Scientist: Which surface does this 65-residue minibinder cover on its target, a methylated-DNA--protein-cysteine methyltransferase from Pseudomonadota?

The target sequence is: MDYLNRYISPLGNITLTSDGSALTGLRFGEYGEGRKKELPAFDTAKRWLDVYFKGVAPDFTPLLNLRGSGFRKAVWEILLTIPFGKTMTYGQIAACFSARMSAQAVGGAVGHNPVALIVPCHRVIGANGNLTGYAGGLDKKIRLLELEKAVFLRK

The starting binder is: MIFEEILRALRSAETIKGLVKAYRLFRRYNRERSQRGASPESLRKELREFQRGIREFYDRQEARR

Predicted structure:
């Protein structure tokens, strides 16, 4: 059972979850079940969000506990390397696994990201620069990429 | 103790797989430094330098397009 907290962002309410020591979730909206609690993990995540929403790349990293399959964790680890303002394509990520790895399989893993923003799934785009999708909606993906001054195709 | 070696690995990386390996080394190093009581400012400074190296990697990848 995870602990829960809230953060009010310029893009809407965010739900934070933690196992007590590490951040386990960050999602737009009011989701989740658990006991609301003040924890150091939430304080760190909120400070990270304060810096991020000022349009600045945070220079510290919250402790994360990312739960998922080995494949999903490997994809998320690649995402963690994508800098503020940069992007990768689903195909580039797939190529890290094998020549036959499908962009669709990678897309599935990207979409199951439990810790939005900090694990930057919004920085993954299609081969032609199109956005394709985002769990929080394409409008949020556009606003996040614009905040970061990243290069992408609108619509 | 090995930050310079991690930076060399990062700067010599030619693939995303190599970048991820350097990233894993940095995470372990950073955690160990923190556990030994390194100041928050020194940890942030090292992270900023590592992040600059990551950005340089991605810049090189884009230049090859």
């Amino acid at each position: 059972m995870d602990y829960l907290n809230r953060y009010i962002s310029p893009l809407g309410n965010i739900t934070l979850t933690s196992d007590g020591s590490a951040l386990t979730g960050l999602r737009f909206g009011e989701y989740g079940e658990g006991r609301k609690k003040e924890l150091p993990a939430f304080d760190t995540a909120k400070r990270w969000l304060d810096v991020y929403f000022k349009g600045v790349a945070p220079d510290f990293t919250p402790l994360l506990n990312l739960r998922g399959s080995g494949f999903r964790k490997a994809v998320w680890e690649i995402l963690l390397t994508i800098p503020f303002g940069k992007t990768m394509t689903y195909g580039q990520i797939a190529a890290c696994f094998s020549a036959r790895m499908s962009a669709q399989a990678v897309g599935g893993a990207v979409g199951h990201n439990p810790v939005a923003l900090i694990v930057p799934c919004h920085r993954v785009i299609g081969a032609n620069g199109n956005l394709t999708g985002y769990a929080g909606g394409l409008d949020k993906k556009i606003r996040l990429l614009e905040l970061e001054k990243a290069v992408f195709l609108r619509k | 103790m090995i930050f310079e070696e991690i930076l060399r690995a990062l700067r010599s990386a030619e693939t995303i797989k190599g970048l991820v390996k350097a990233y894993r080394l940095f995470r372990r190093y950073n955690r160990e430094r923190s556990q030994r009581g390194a100041s928050p400012e020194s940890l942030r400074k090292e992270l900023r330098e590592f992040q600059r190296g990551i950005r340089e990697f991605y810049d090189r990848q884009e230049a090859r397009r």

Colleague: Binder helix 2 lies against a helical patch around the target's E77, I78, T81 and C96. Helix 3 covers target loops around D59 and F60, and from I82 to M88. All structures and binding outcomes here are computed estimates, and none has been measured.

Scientist: Does R55F, in helix 3, weaken or strengthen the association?

Colleague: It is predicted to weaken it. Arginine hydrogen-bonds to the target's F84 backbone and lies against K86, despite their like charges. Phenylalanine rests on P83 and K86 instead. A rigid ring may suit this loop poorly.

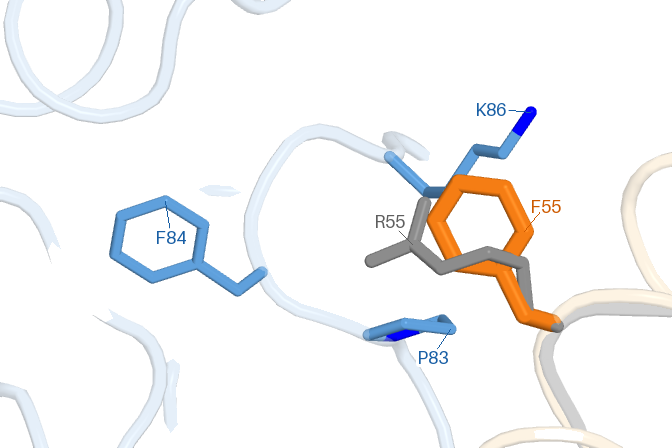
R55F beside target P83, F84 and K86, with the old side chain gray, the new one orange and target residues blue. Throughout, dashed lines are the polar contacts of just the one model drawn; some don't hold up in repeat predictions, and the text doesn't count them.

Scientist: Does Y58Q, in helix 3, bring stronger binding than the parent sequence?

Colleague: No, predicted binding weakens greatly. Tyrosine hydrogen-bonds to the target's T81 and covers I82, P83 and M88. Glutamine meets only P83 and K86, probably leaving nonpolar surface poorly covered.

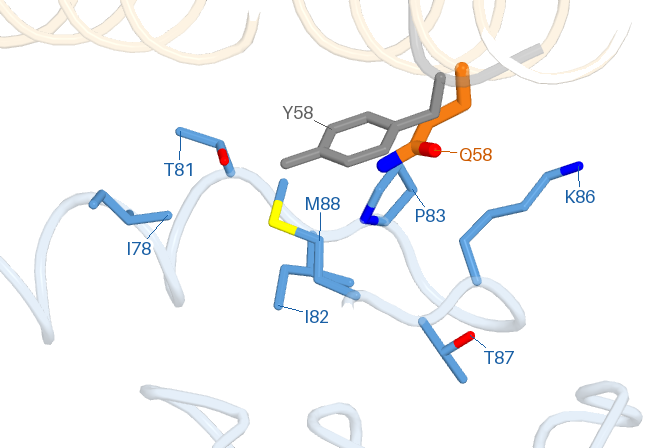
Y58Q with target T81, I82, P83, K86 and M88.

Scientist: With K17M, in helix 2, does the binder hold on as well as before?

Colleague: Yes, and even better, by prediction. Lysine only grazes the target's C96, whereas methionine settles against both I78 and C96. That nonpolar fit apparently outweighs losing the salt bridge from binder R27 to target E77. This mutant becomes the parent sequence.

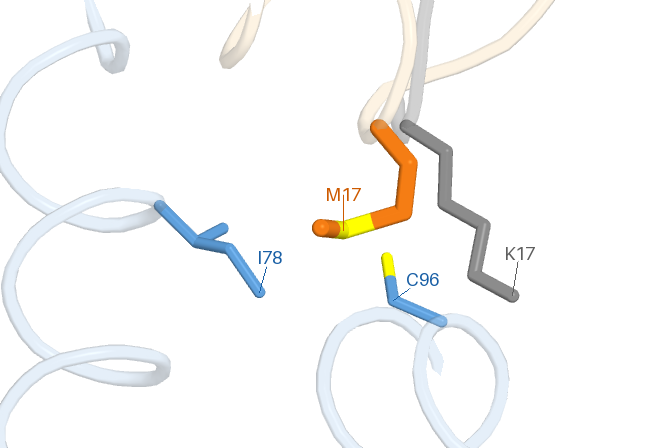
K17M with target I78 and C96.

Scientist: Is the association weaker or stronger with R44F, in helix 3?

Colleague: Much weaker in the prediction. Both side chains touch the target's D59, but phenylalanine offers that acid no positive charge, a likely cause. Binder R48 also stops packing against it.

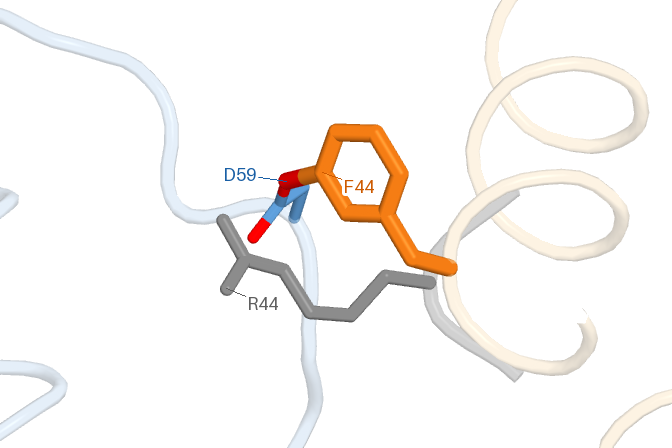
R44F with target D59.

Scientist: Does Y58S improve on the parent sequence?

Colleague: No, modelled binding weakens. Serine touches only the target's K86 and seems too short to cover P83 and M88 as tyrosine does. Binder I16 also loses touch with target I78.

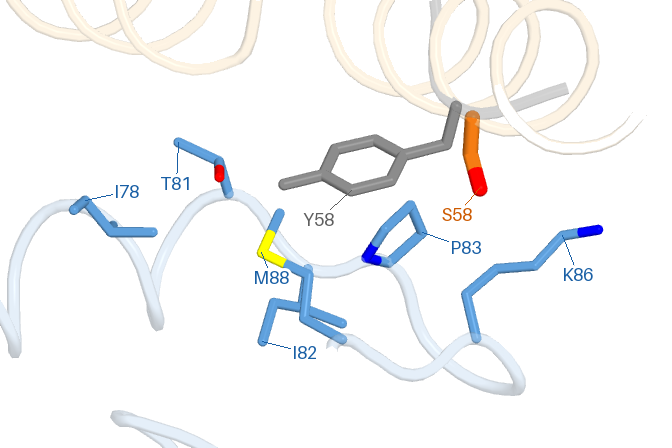
Y58S with target I78, T81, P83, K86 and M88.

Scientist: Does the binder keep its grip with D59Y, in helix 3?

Colleague: No, it is expected to hold less well. The binder's aspartate forms a salt bridge with target K86, while tyrosine finds no lasting partner. Removing negative charge near that lysine may be the cost.

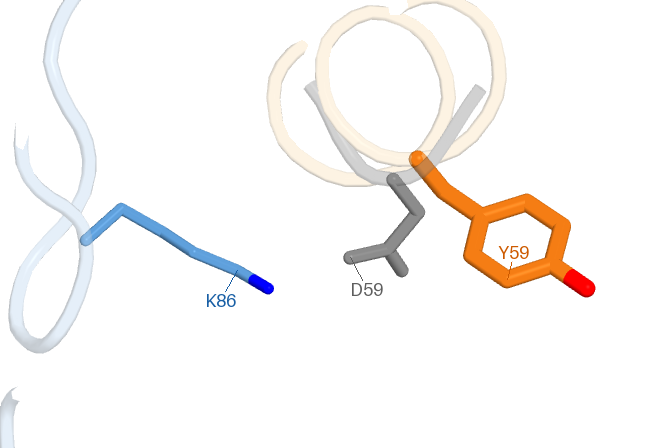
Binder mutation D59Y with target K86.

Scientist: Does R31K, in helix 2, weaken or strengthen binding?

Colleague: Neither, as computed. Arginine just brushes the target's L63, and lysine makes no persistent contact, so there seems little to lose. The parent sequence stays.

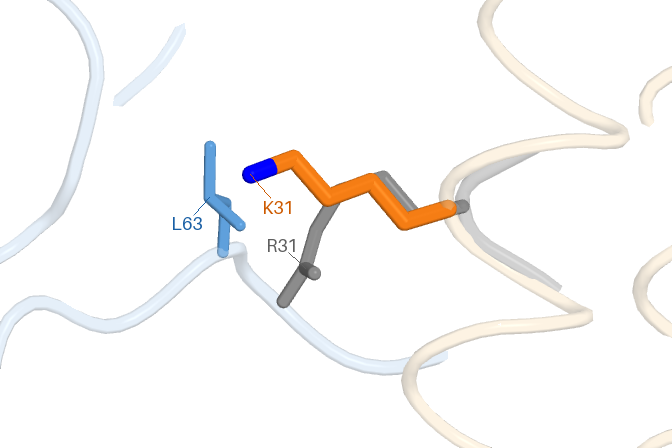
R31K with target L63.

Scientist: Does I16L, in helix 2, give stronger binding?

Colleague: No, predicted binding weakens. Leucine meets the same target residues as isoleucine, I78, M88 and C96, but binder M17 loses contact with I78. The different branching may disturb how these neighbors fit together.

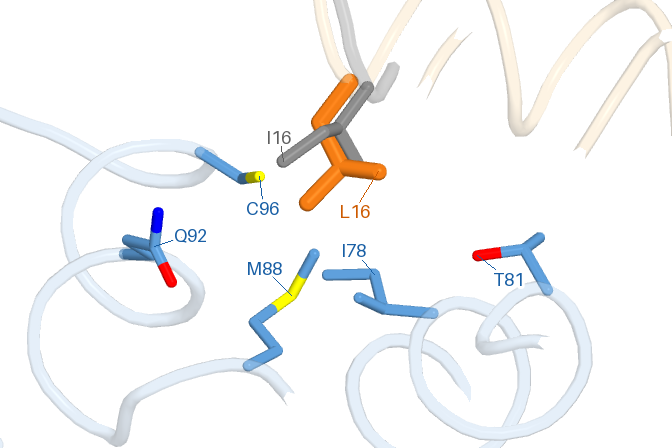
I16L with target I78, M88 and C96.

Scientist: Does the M17E mutant hold on as well as the parent sequence?

Colleague: No, less well in the model. Glutamate keeps methionine's contact with the target's C96 but loses I78. Like the original lysine, it is charged, which probably suits this nonpolar patch poorly.

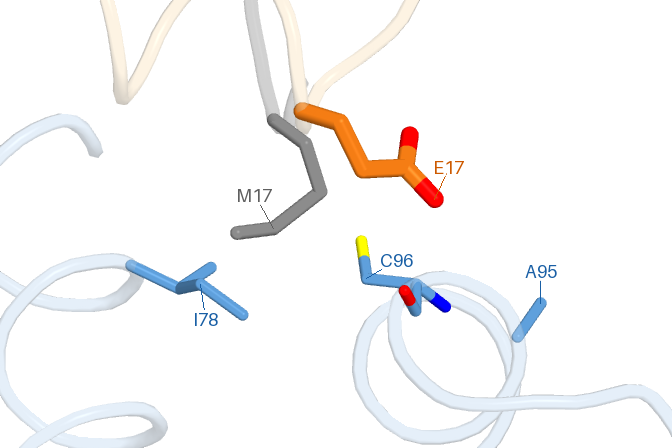
M17E with target I78 and C96.

Scientist: Does R44E loosen or tighten the association?

Colleague: It is predicted to loosen it. Arginine lies against the target's D59, and glutamate puts a like charge nearby. Together with the phenylalanine result, this suggests that positive charge matters here.

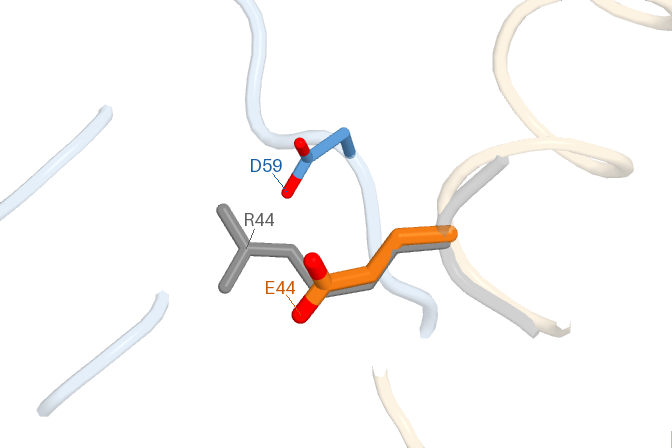
R44E with target D59.

Scientist: Does Y58M bring stronger binding?

Colleague: No, computed binding roughly matches the parent sequence, which stays. Methionine gives up tyrosine's hydrogen bond to target T81 but still covers P83 and M88. Glutamine and serine both miss M88, so that coverage may matter more than the bond.

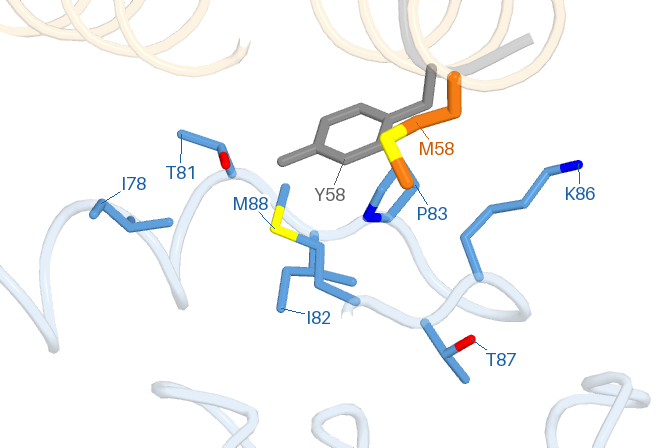
Y58M with target T81, P83, K86 and M88.

Scientist: Does the binder hold on as well with Y58H?

Colleague: Yes, about as well by prediction, so tyrosine stays. Histidine loses the target's I82 but hydrogen-bonds to the T81 backbone and keeps P83 and M88. The smaller ring apparently covers enough.

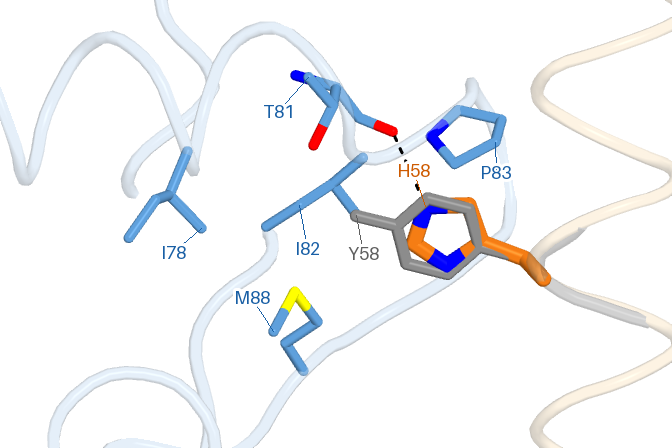
Y58H with target T81, I82, P83 and M88.

Scientist: Does L47H, in helix 3, weaken or strengthen the association?

Colleague: It strengthens the predicted association. Leucine simply rests on the target's D59 and F60. Histidine keeps those contacts and adds hydrogen bonds to the D59 backbone and T61. Binder R27 also gains contact with target T61 and a hydrogen bond to the P62 backbone. Satisfying the loop's polar groups plausibly explains the gain, and this mutant becomes the parent sequence.

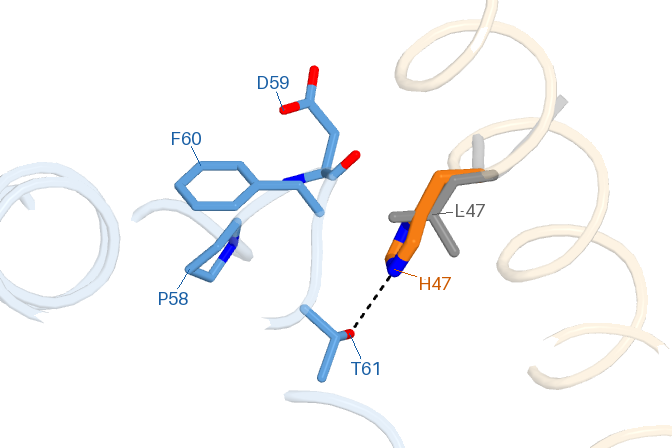
L47H with target D59, F60 and T61.

Scientist: Does V20Y, in helix 2, give stronger binding?

Colleague: No, modelled binding is far weaker. Tyrosine keeps valine's contacts with the target's E77 and I78 and adds a hydrogen bond to E77. But binder I16 and M17 both lose I78, suggesting that the large ring crowds them away.

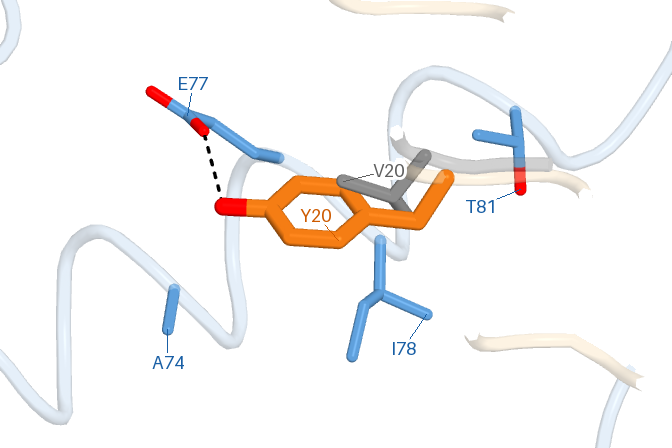
V20Y with target E77 and I78.

Scientist: With H47 now present, does Y58H hold on as well as the parent sequence?

Colleague: Yes, about as well in the prediction, and tyrosine stays. Histidine lacks tyrosine's contacts with target I82 and K86, but again bonds to the T81 backbone and covers P83 and M88, which seems sufficient.

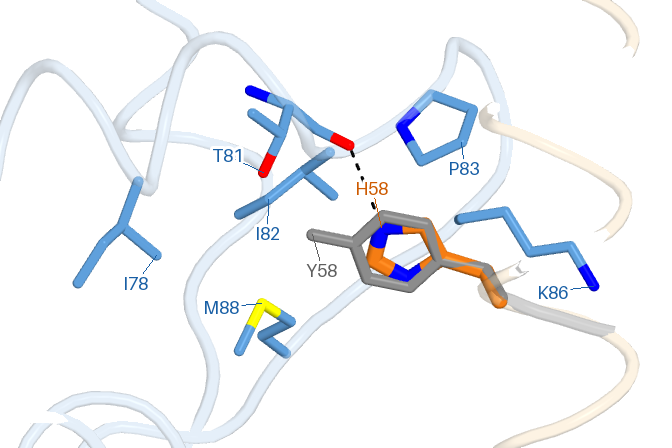
Y58H in the H47 binder, with target T81, P83, K86 and M88.

Scientist: Does R55T weaken or strengthen binding?

Colleague: It is expected to do neither, so arginine stays. Threonine only skims the target's P83 and K86, giving up the F84 hydrogen bond but also removing a like charge beside K86. That bond looks dispensable, so its loss alone hardly explains the phenylalanine result.

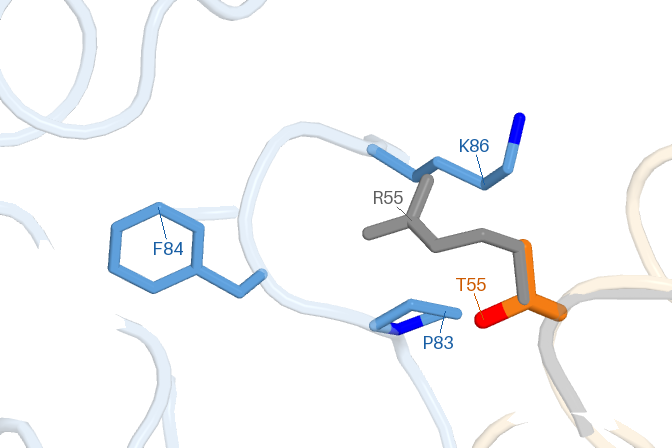
R55T with target P83, F84 and K86.

Scientist: Does R31Q bring stronger binding?

Colleague: No, predicted binding is about level, and the mutation is not kept. Arginine rests on the target's L63 in this parent sequence, while glutamine hardly reaches it. That contact seems to contribute little.

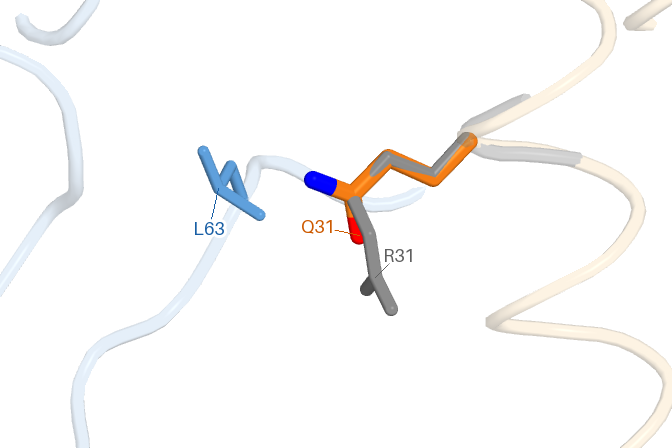
R31Q with target L63.

Scientist: Does the binder keep its grip with D59E?

Colleague: Yes, about as well in the model, so aspartate stays. Glutamate only grazes the target's K86, without aspartate's salt bridge. Since tyrosine fares worse, nearby negative charge may be enough.

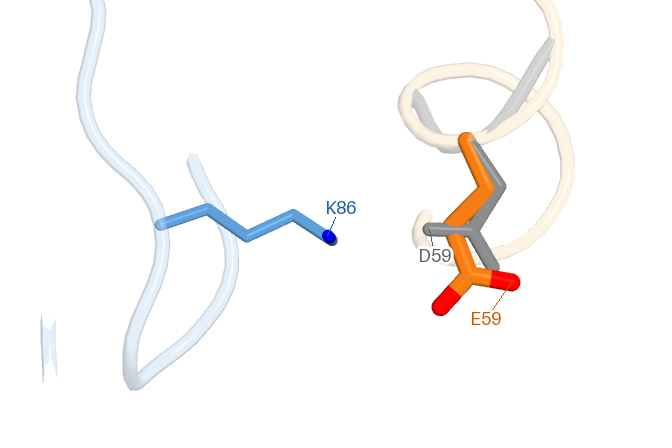
Binder mutation D59E with target K86.

Scientist: Which design comes out best overall?

Colleague: K17M/L47H, which is predicted to bind far better than the starting binder, with a confidently modelled interface.

Its sequence is: MIFEEILRALRSAETIMGLVKAYRLFRRYNRERSQRGASPESLRKEHREFQRGIREFYDRQEARR

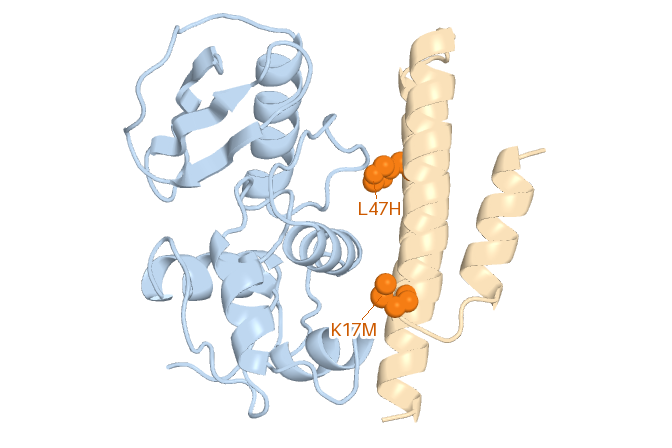
The final complex, with the target pale blue, the binder pale orange and the changed side chains M17 and H47 as orange spheres.

Scientist: What does this target want from a binder?

Colleague: On helix 2, the predictions favor well-fitted nonpolar side chains against the target's I78 and C96: isoleucine at 16, methionine at 17 and compact valine at 20. On helix 3, they favor arginine at 44 beside target D59, and histidine at 47 to hydrogen-bond with that loop. Binder position 58 should cover target P83 and M88, as tyrosine, histidine and methionine do, and binder position 59 should stay acidic near target K86. Position 31 tolerates lysine or glutamine, and 55 tolerates threonine.

The predictions argue against leucine at 16, charge at 17, a bulky ring at 20, losing the positive charge at 44, phenylalanine at 55, glutamine or serine at 58, and tyrosine at 59.